The target was glutaredoxin-3 from Pseudomonadota, a member of a family of small thiol-disulfide redox proteins. The modelled site covered the target's P50–Q54 loop, its Q63–G66 strand, the G67 turn and the helix beginning at L68, with Q15 at one edge.

Target sequence: MSLKIVVYSKSACPQCESAKMLLKTRSLAYEEIKIDDEAERMAFYEKCGPSVRQMPQVFINDQRVGGLAGLQAALAQLSQ

The binder was a nanobody, numbered here sequentially along its chain rather than by an antibody scheme. All structures and binding outcomes were computer predictions, not measurements. Each design was compared with the parent sequence, meaning the best one up to that point.

Starting nanobody: EVQLVESGGGLVQAGGSLRLSCVASGITSSDNNLAWYRQPPGNERDWVATIGPAFIAYADSVKGRFTVSRDNAKNTLYLQMNSLEPEDTATYYCWDDDTVIWGQGTLVTVSS

This is the structural model for those sequences.
């Protein structure tokens, strides 16, 4: 079963770069969707959840795992 | 506004234990991921553990020694650290994945 990984990001985002590097180090393919427009980004955050205020936001198989900390946890669980 | 305040750090002998706390204010959801990171002297901030609705997970270097937990009624994140080693010396930070803030950190020094 292949993983579908999507990283929502923005410019000037060190933790977005860390998330992408983590995926690259694990040789995991991902799609990046960069949202630099502030209005679009705020609308995206609202769709993600009531307290979401930062990038990155990572989805694995269409389920939101969260930001960098959520991604690190999800990958640790996969330990494959 | 969200604030994170870490406490519980200190000086401890190798083999000892400490329990860190992180009190959060302004967080309105229990669906967020909360995490501990640490920054050893002169090094980058490293991931330690995450607790969230889908996951509880640890960095390999702390598995079996550290336990992360949370008390949503108190908006508090905990890190129980056992069998401490000098390599665990760092400033420990809590982190909320859905916000843009770090706490101020709490220093843990493990002497040999």
């Amino acid at each position: 079963m292949s993983l579908k990984i999507v990283v929502y990001s923005k410019s000037a985002c060190p933790q977005c770069e860390s998330a992408k590097m983590l995926l690259k180090t694990r040789s995991l393919a991902y799609e990046e969707i960069k949202i630099d427009d502030e209005a679009e980004r705020m609308a995206f955050y609202e769709k993600c959840g009531p307290s979401v205020r930062q990038m990155p936001q990572v989805f694995i198989n269409d389920q939101r795992v969260g930001g960098l900390a959520g991604l690190q946890a999800a990958l640790a669980q996969l330990s494959q | 506004e969200v604030q994170l305040v870490e406490s519980g750090g200190g000086l401890v002998q190798a083999g000892g234990s400490l329990r860190l706390s992180c009190v959060a204010s302004g967080i309105t959801s229990s669906d967020n991921n909360l995490a501990w990171y640490r920054q050893p002297p002169g090094n980058e901030r490293d991931w330690v553990a995450t607790i969230g609705p889908a996951f509880i997970a640890y960095a390999d270097s702390v598995k079996g020694r550290f336990t992360v937990s949370r008390d949503n009624a108190k908006n508090t994140l905990y890190l129980q650290m056992n069998s401490l080693e000098p390599e665990d010396t760092a400033t420990y930070y809590c982190w909320d994945d859905d916000t843009v803030i770090w706490g101020q950190g709490t220093l843990v020094t493990v002497s040999s």

When S29A/D97N was introduced, the predicted complex was much weaker, with no reliable binding orientation. S29 in CDR1 had only grazed target P50 and S51. D97 in CDR3 had hydrogen-bonded to the target backbone from G67 to G70, where the helix begins. Helix starts expose NH groups that suit a carboxylate, so losing that charge was the likelier cause, although the edits were not separated.

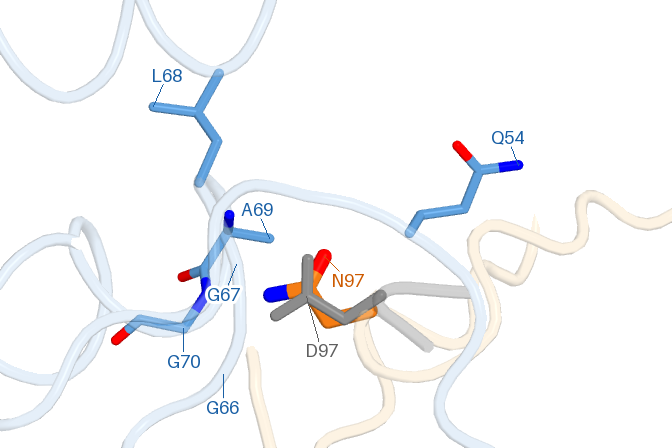
D97N beside target G67–G70, with the old side chain gray, the new one orange and target residues blue. Dashes in these pictures mark polar contacts in a single prediction; the description keeps to bonds found in a majority of the models.

In terms of binding, N32D/V100A presumably made the nanobody superior to the parent sequence. N32 in CDR1 had brushed target S51, and D32 made no consistent contact. In CDR3, A100 rested against target Q54 as valine had. The contacts did not explain the gain, and both edits were carried forward.

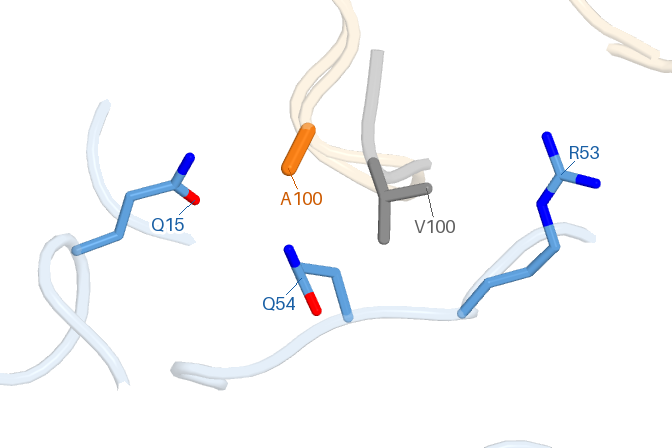
V100A with target Q15, R53 and Q54.

S29H/D97Y was tried next; binding dropped sharply, per the model, which could not place the nanobody convincingly. Histidine altered a marginal contact, while tyrosine put a bulky, neutral ring where aspartate had nestled against target G67 and A69. That exchange probably mattered more.

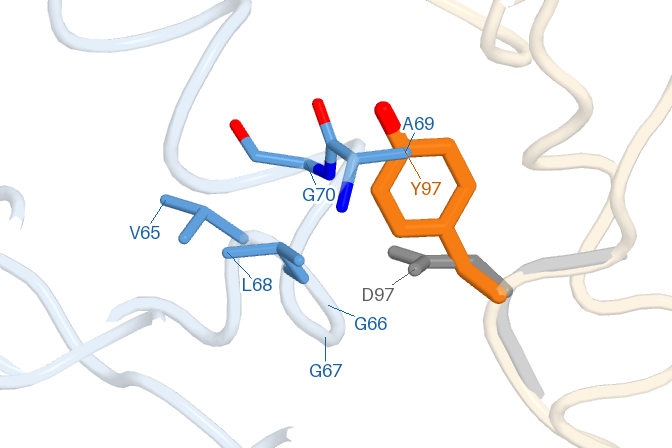
D97Y laid onto the earlier design's pose, near target V65–G70.

T50A, in CDR2, hurt predicted binding. Threonine had hydrogen-bonded to the backbone of target A69 and leaned on target A73, whereas alanine, shorter and lacking a hydroxyl, hardly reached either. Binder F55 also lost its contacts with target V65 and A74, suggesting that T50 helped seat CDR2 against the helix.

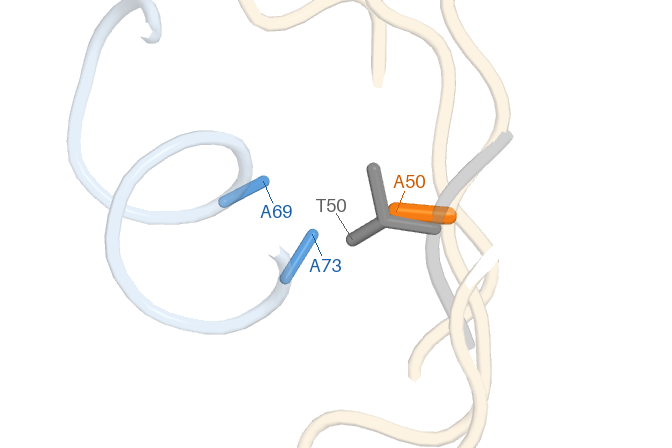
T50A with target A69 and A73.

When T50N was introduced into the parent sequence, predicted binding was weakened. Asparagine still met target A73 but did not reproduce the bond to target A69. New hydrogen bonds formed to the target loop, while binder D97 lost its bond to target L68. Polarity alone was apparently no substitute for threonine's geometry.

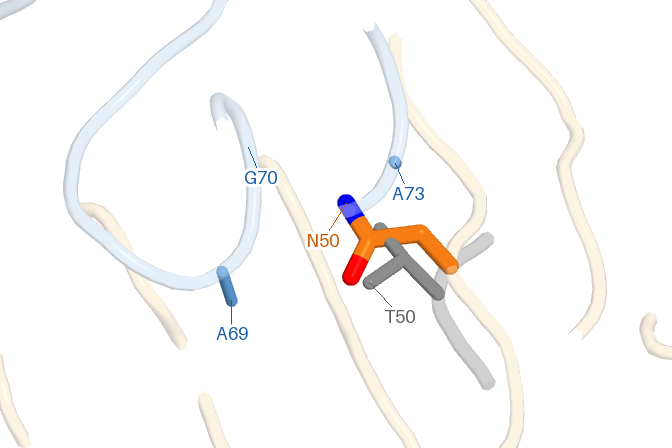
T50N with target A69, G70 and A73.

With D98T in CDR3, the modelled complex was weaker. Aspartate had formed a salt bridge with target R64, hydrogen-bonded to target S51, lain against V52 beside it and paired backbones with target R53. Threonine kept only a contact with S51. Losing the charge plausibly loosened this whole stretch of CDR3.

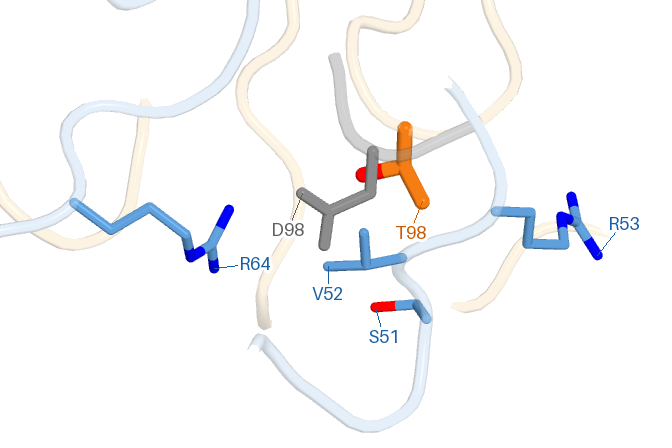
D98T with target S51, V52, R53 and R64.

D97G presumably made the nanobody far inferior to the parent sequence, and no dependable complex emerged. This single edit showed the importance of D97 directly. Glycine could not have caused crowding, so the likely problem was the missing carboxylate at the start of the target helix, perhaps compounded by a floppier loop.

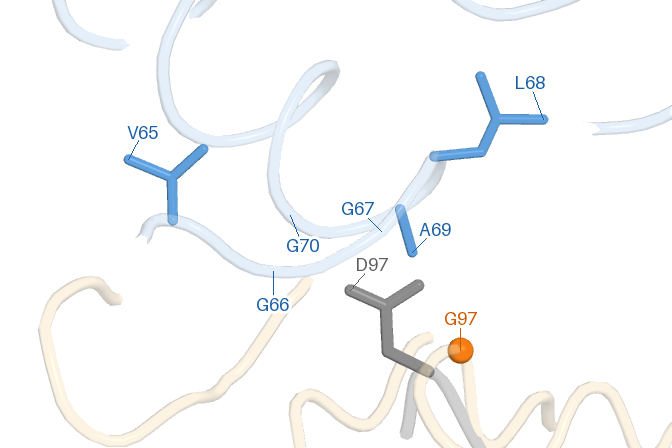
D97G with target V65–G70.

With F55N in CDR2, binding held about steady, per the model. Phenylalanine had covered a hydrophobic patch formed by target V65, A73 and A74. Asparagine left that patch and hydrogen-bonded to target Q77, while framework residue Y37 lost its contacts with the target helix. The new polar contact may have offset the losses, but the edit was not kept.

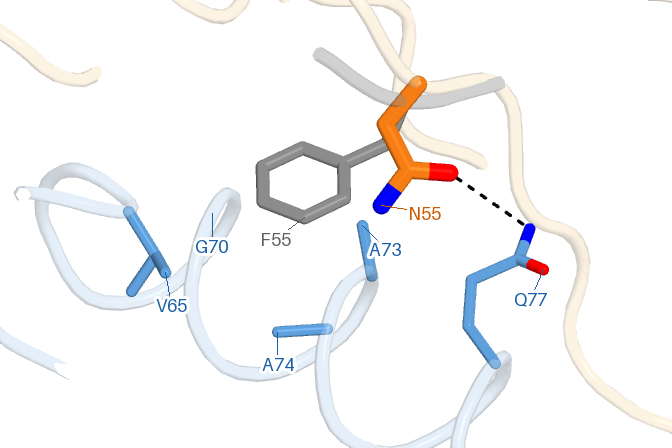
F55N with target V65, G70, A73, A74 and Q77.

The pair A57G/D97S hurt predicted binding. In CDR2, glycine retained only a faint version of alanine's contact with target A73. S97 touched target A69 but lacked aspartate's hydrogen bonds to the helix start. Given the earlier results at position 97, serine was the stronger suspect, though this design did keep a recognizable binding orientation.

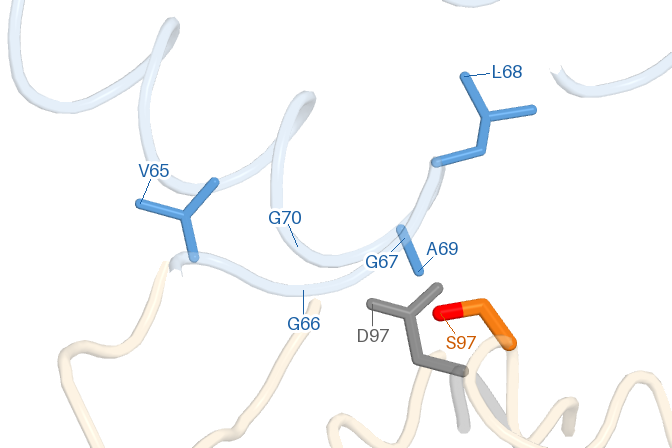
D97S with target V65–G70.

When D97S/T99S was introduced into the parent sequence, predicted binding was weakened. Here S97 hydrogen-bonded to the backbone of target A69 and, through its own backbone, to target Q54. A small hydroxyl could apparently do part of aspartate's job. Nearby in CDR3, S99 only skimmed target R53, against which threonine had rested, so either edit could have contributed.

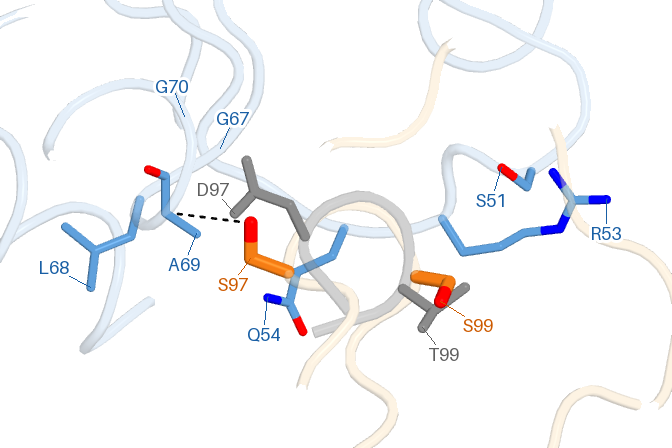
D97S and T99S with target S51, R53, Q54 and G67–G70.

With N33D/T50D, the predicted complex was much weaker and had no trustworthy arrangement. N33 in CDR1 had hydrogen-bonded to the backbone of target V65, and T50 to that of target A69. Both original side chains can donate hydrogen bonds, which a charged aspartate cannot. Burying extra negative charge near binder D97 may also have been costly, but the blame could not be divided.

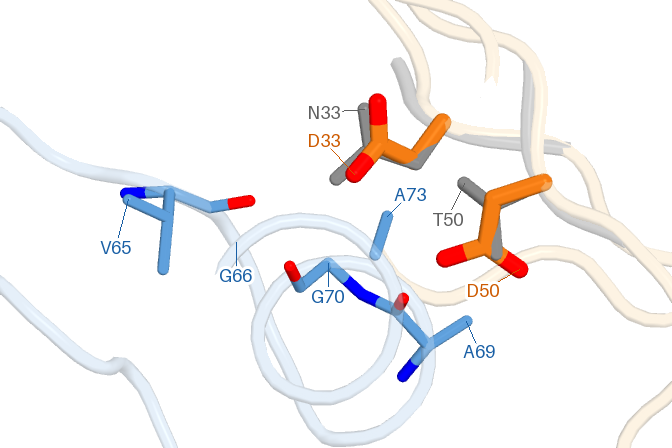
N33D and T50D laid onto the earlier design's pose, near target V65, G66, A69, G70 and A73.

For binding, F55Y presumably left the nanobody on par with the parent sequence. Tyrosine preserved the ring contacts with target V65, A73 and A74 and also reached target Q77, while binder Y37 lost touch with target A69. Together with F55N, this suggested a tolerant position. Phenylalanine stayed.

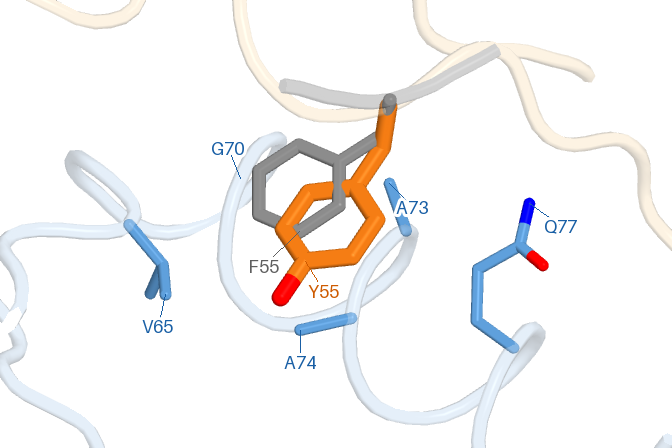
F55Y with target V65, G70, A73, A74 and Q77.

D31E was tried in CDR1; binding held roughly steady, per the model. Both acids made only glancing contact with target R64, and the longer side chain produced no salt bridge. The position appeared peripheral, and the edit was dropped.

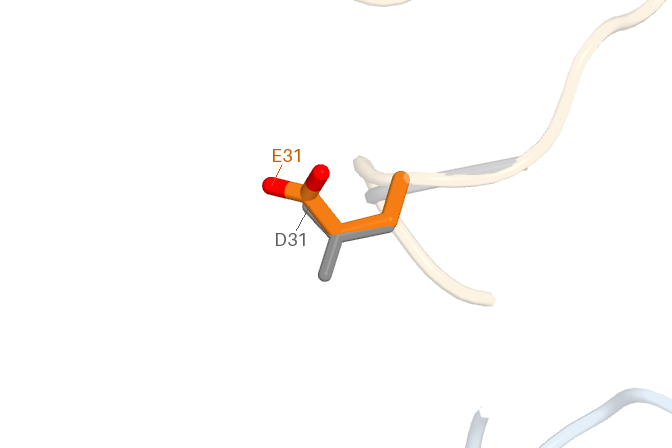
D31E, with no target residue close enough to be drawn.

The combination I56T/T99L helped predicted binding. In CDR2, I56 had made a backbone hydrogen bond to target Q77, which T56 only brushed. In CDR3, leucine kept threonine's contact with target R53 and added target S51, plausibly by offering more nonpolar surface to the loop. Binder D32 took over the hydrogen bond to S51 from D98, and D97 gained a backbone bond to target Q54. Neither edit was tested alone, and both entered the parent sequence.

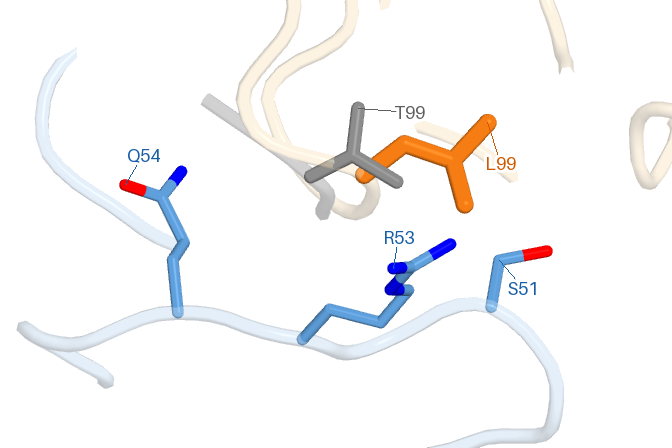
T99L with target S51, R53 and Q54.

When D97F was introduced into the new parent sequence, predicted binding was greatly weakened, leaving no credible binding mode. Aspartate had been hydrogen-bonding to target Q54 and the backbone of target G67, A69 and G70. A phenyl ring could replace none of the side-chain bonds and was probably too large for the space.

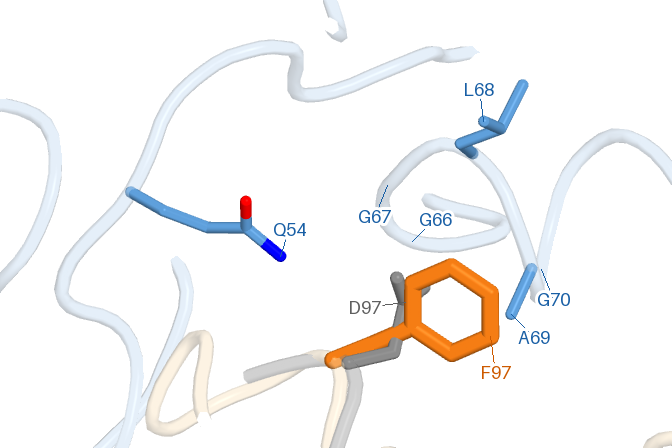
D97F laid onto the earlier design's pose, near target Q54 and G66–G70.

With T50F/D97S, the modelled complex was far weaker. F50 lay across target A69, G70 and A73 but gave up threonine's hydrogen bond, and S97 kept only the backbone bond to target Q54. Binder N33 also lost its bond to target V65. Extra hydrophobic contact evidently did not make up for stripping the polar partners from the helix start.

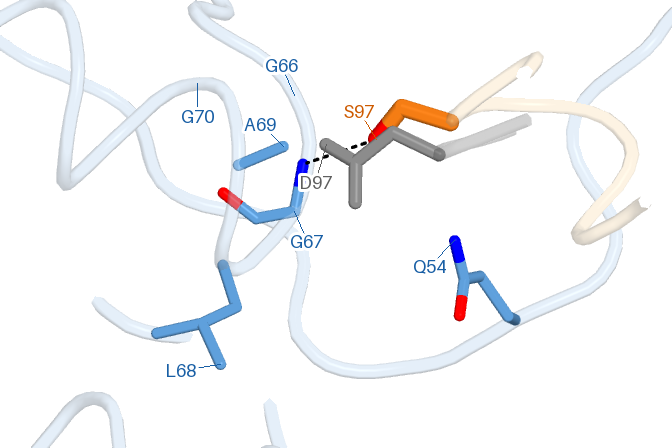
D97S with target Q54 and G66–G70.

A57G on its own presumably made the nanobody superior to the parent sequence. Alanine had sat against target A73, whereas glycine only lightly touched A73 and A76. However, binder A54 now met target Q63 and F55 reached target L78, although Y37 lost its bond to target Q72 and W95 its contact with target Q15. Removing the methyl may have let CDR2 settle more favorably. The edit was kept, and it pointed further to serine as the liability in A57G/D97S, though the parent sequence had since changed.

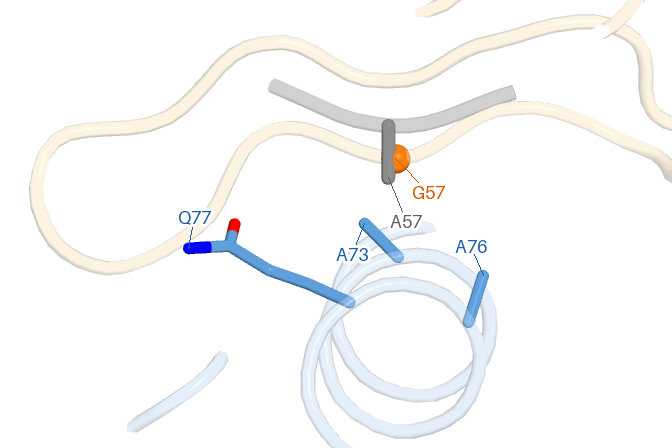
A57G with target A73, A76 and Q77.

The best design overall carried N32D/I56T/A57G/T99L/V100A. It was predicted to bind far better than the starting nanobody, with a confidently modelled interface in which T56 made the backbone hydrogen bond to target Q77.

Final nanobody: EVQLVESGGGLVQAGGSLRLSCVASGITSSDDNLAWYRQPPGNERDWVATIGPAFTGYADSVKGRFTVSRDNAKNTLYLQMNSLEPEDTATYYCWDDDLAIWGQGTLVTVSS

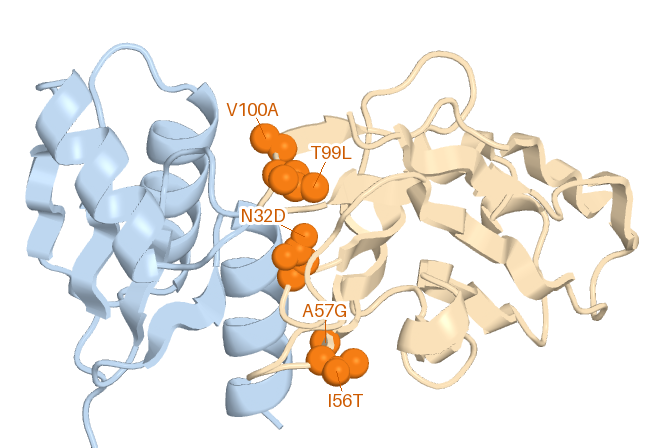
The final complex, with the target pale blue, the binder pale orange and the side chains that differed from the start as orange spheres.

Above all, the predictions favored an aspartate at binder position 97, facing the target's G67–G70 backbone. Every design that replaced it fared worse, with serine alone preserving a binding orientation. They also favored threonine at 50 for its bond to target A69, and aspartate at 98 for its salt bridge to target R64. Binder N33 against target V65 and W47 along the target helix persisted in the final interface, although neither was tested alone.

The room for improvement lay around that core. The models preferred glycine at binder position 57 and, as pairs, D32 with A100 and T56 with L99. Position 55 accepted an aromatic ring or asparagine, and 31 took either acid. The predictions argued against neutral or bulky residues at 97, against threonine at 98, and against shrinking, enlarging or charging T50.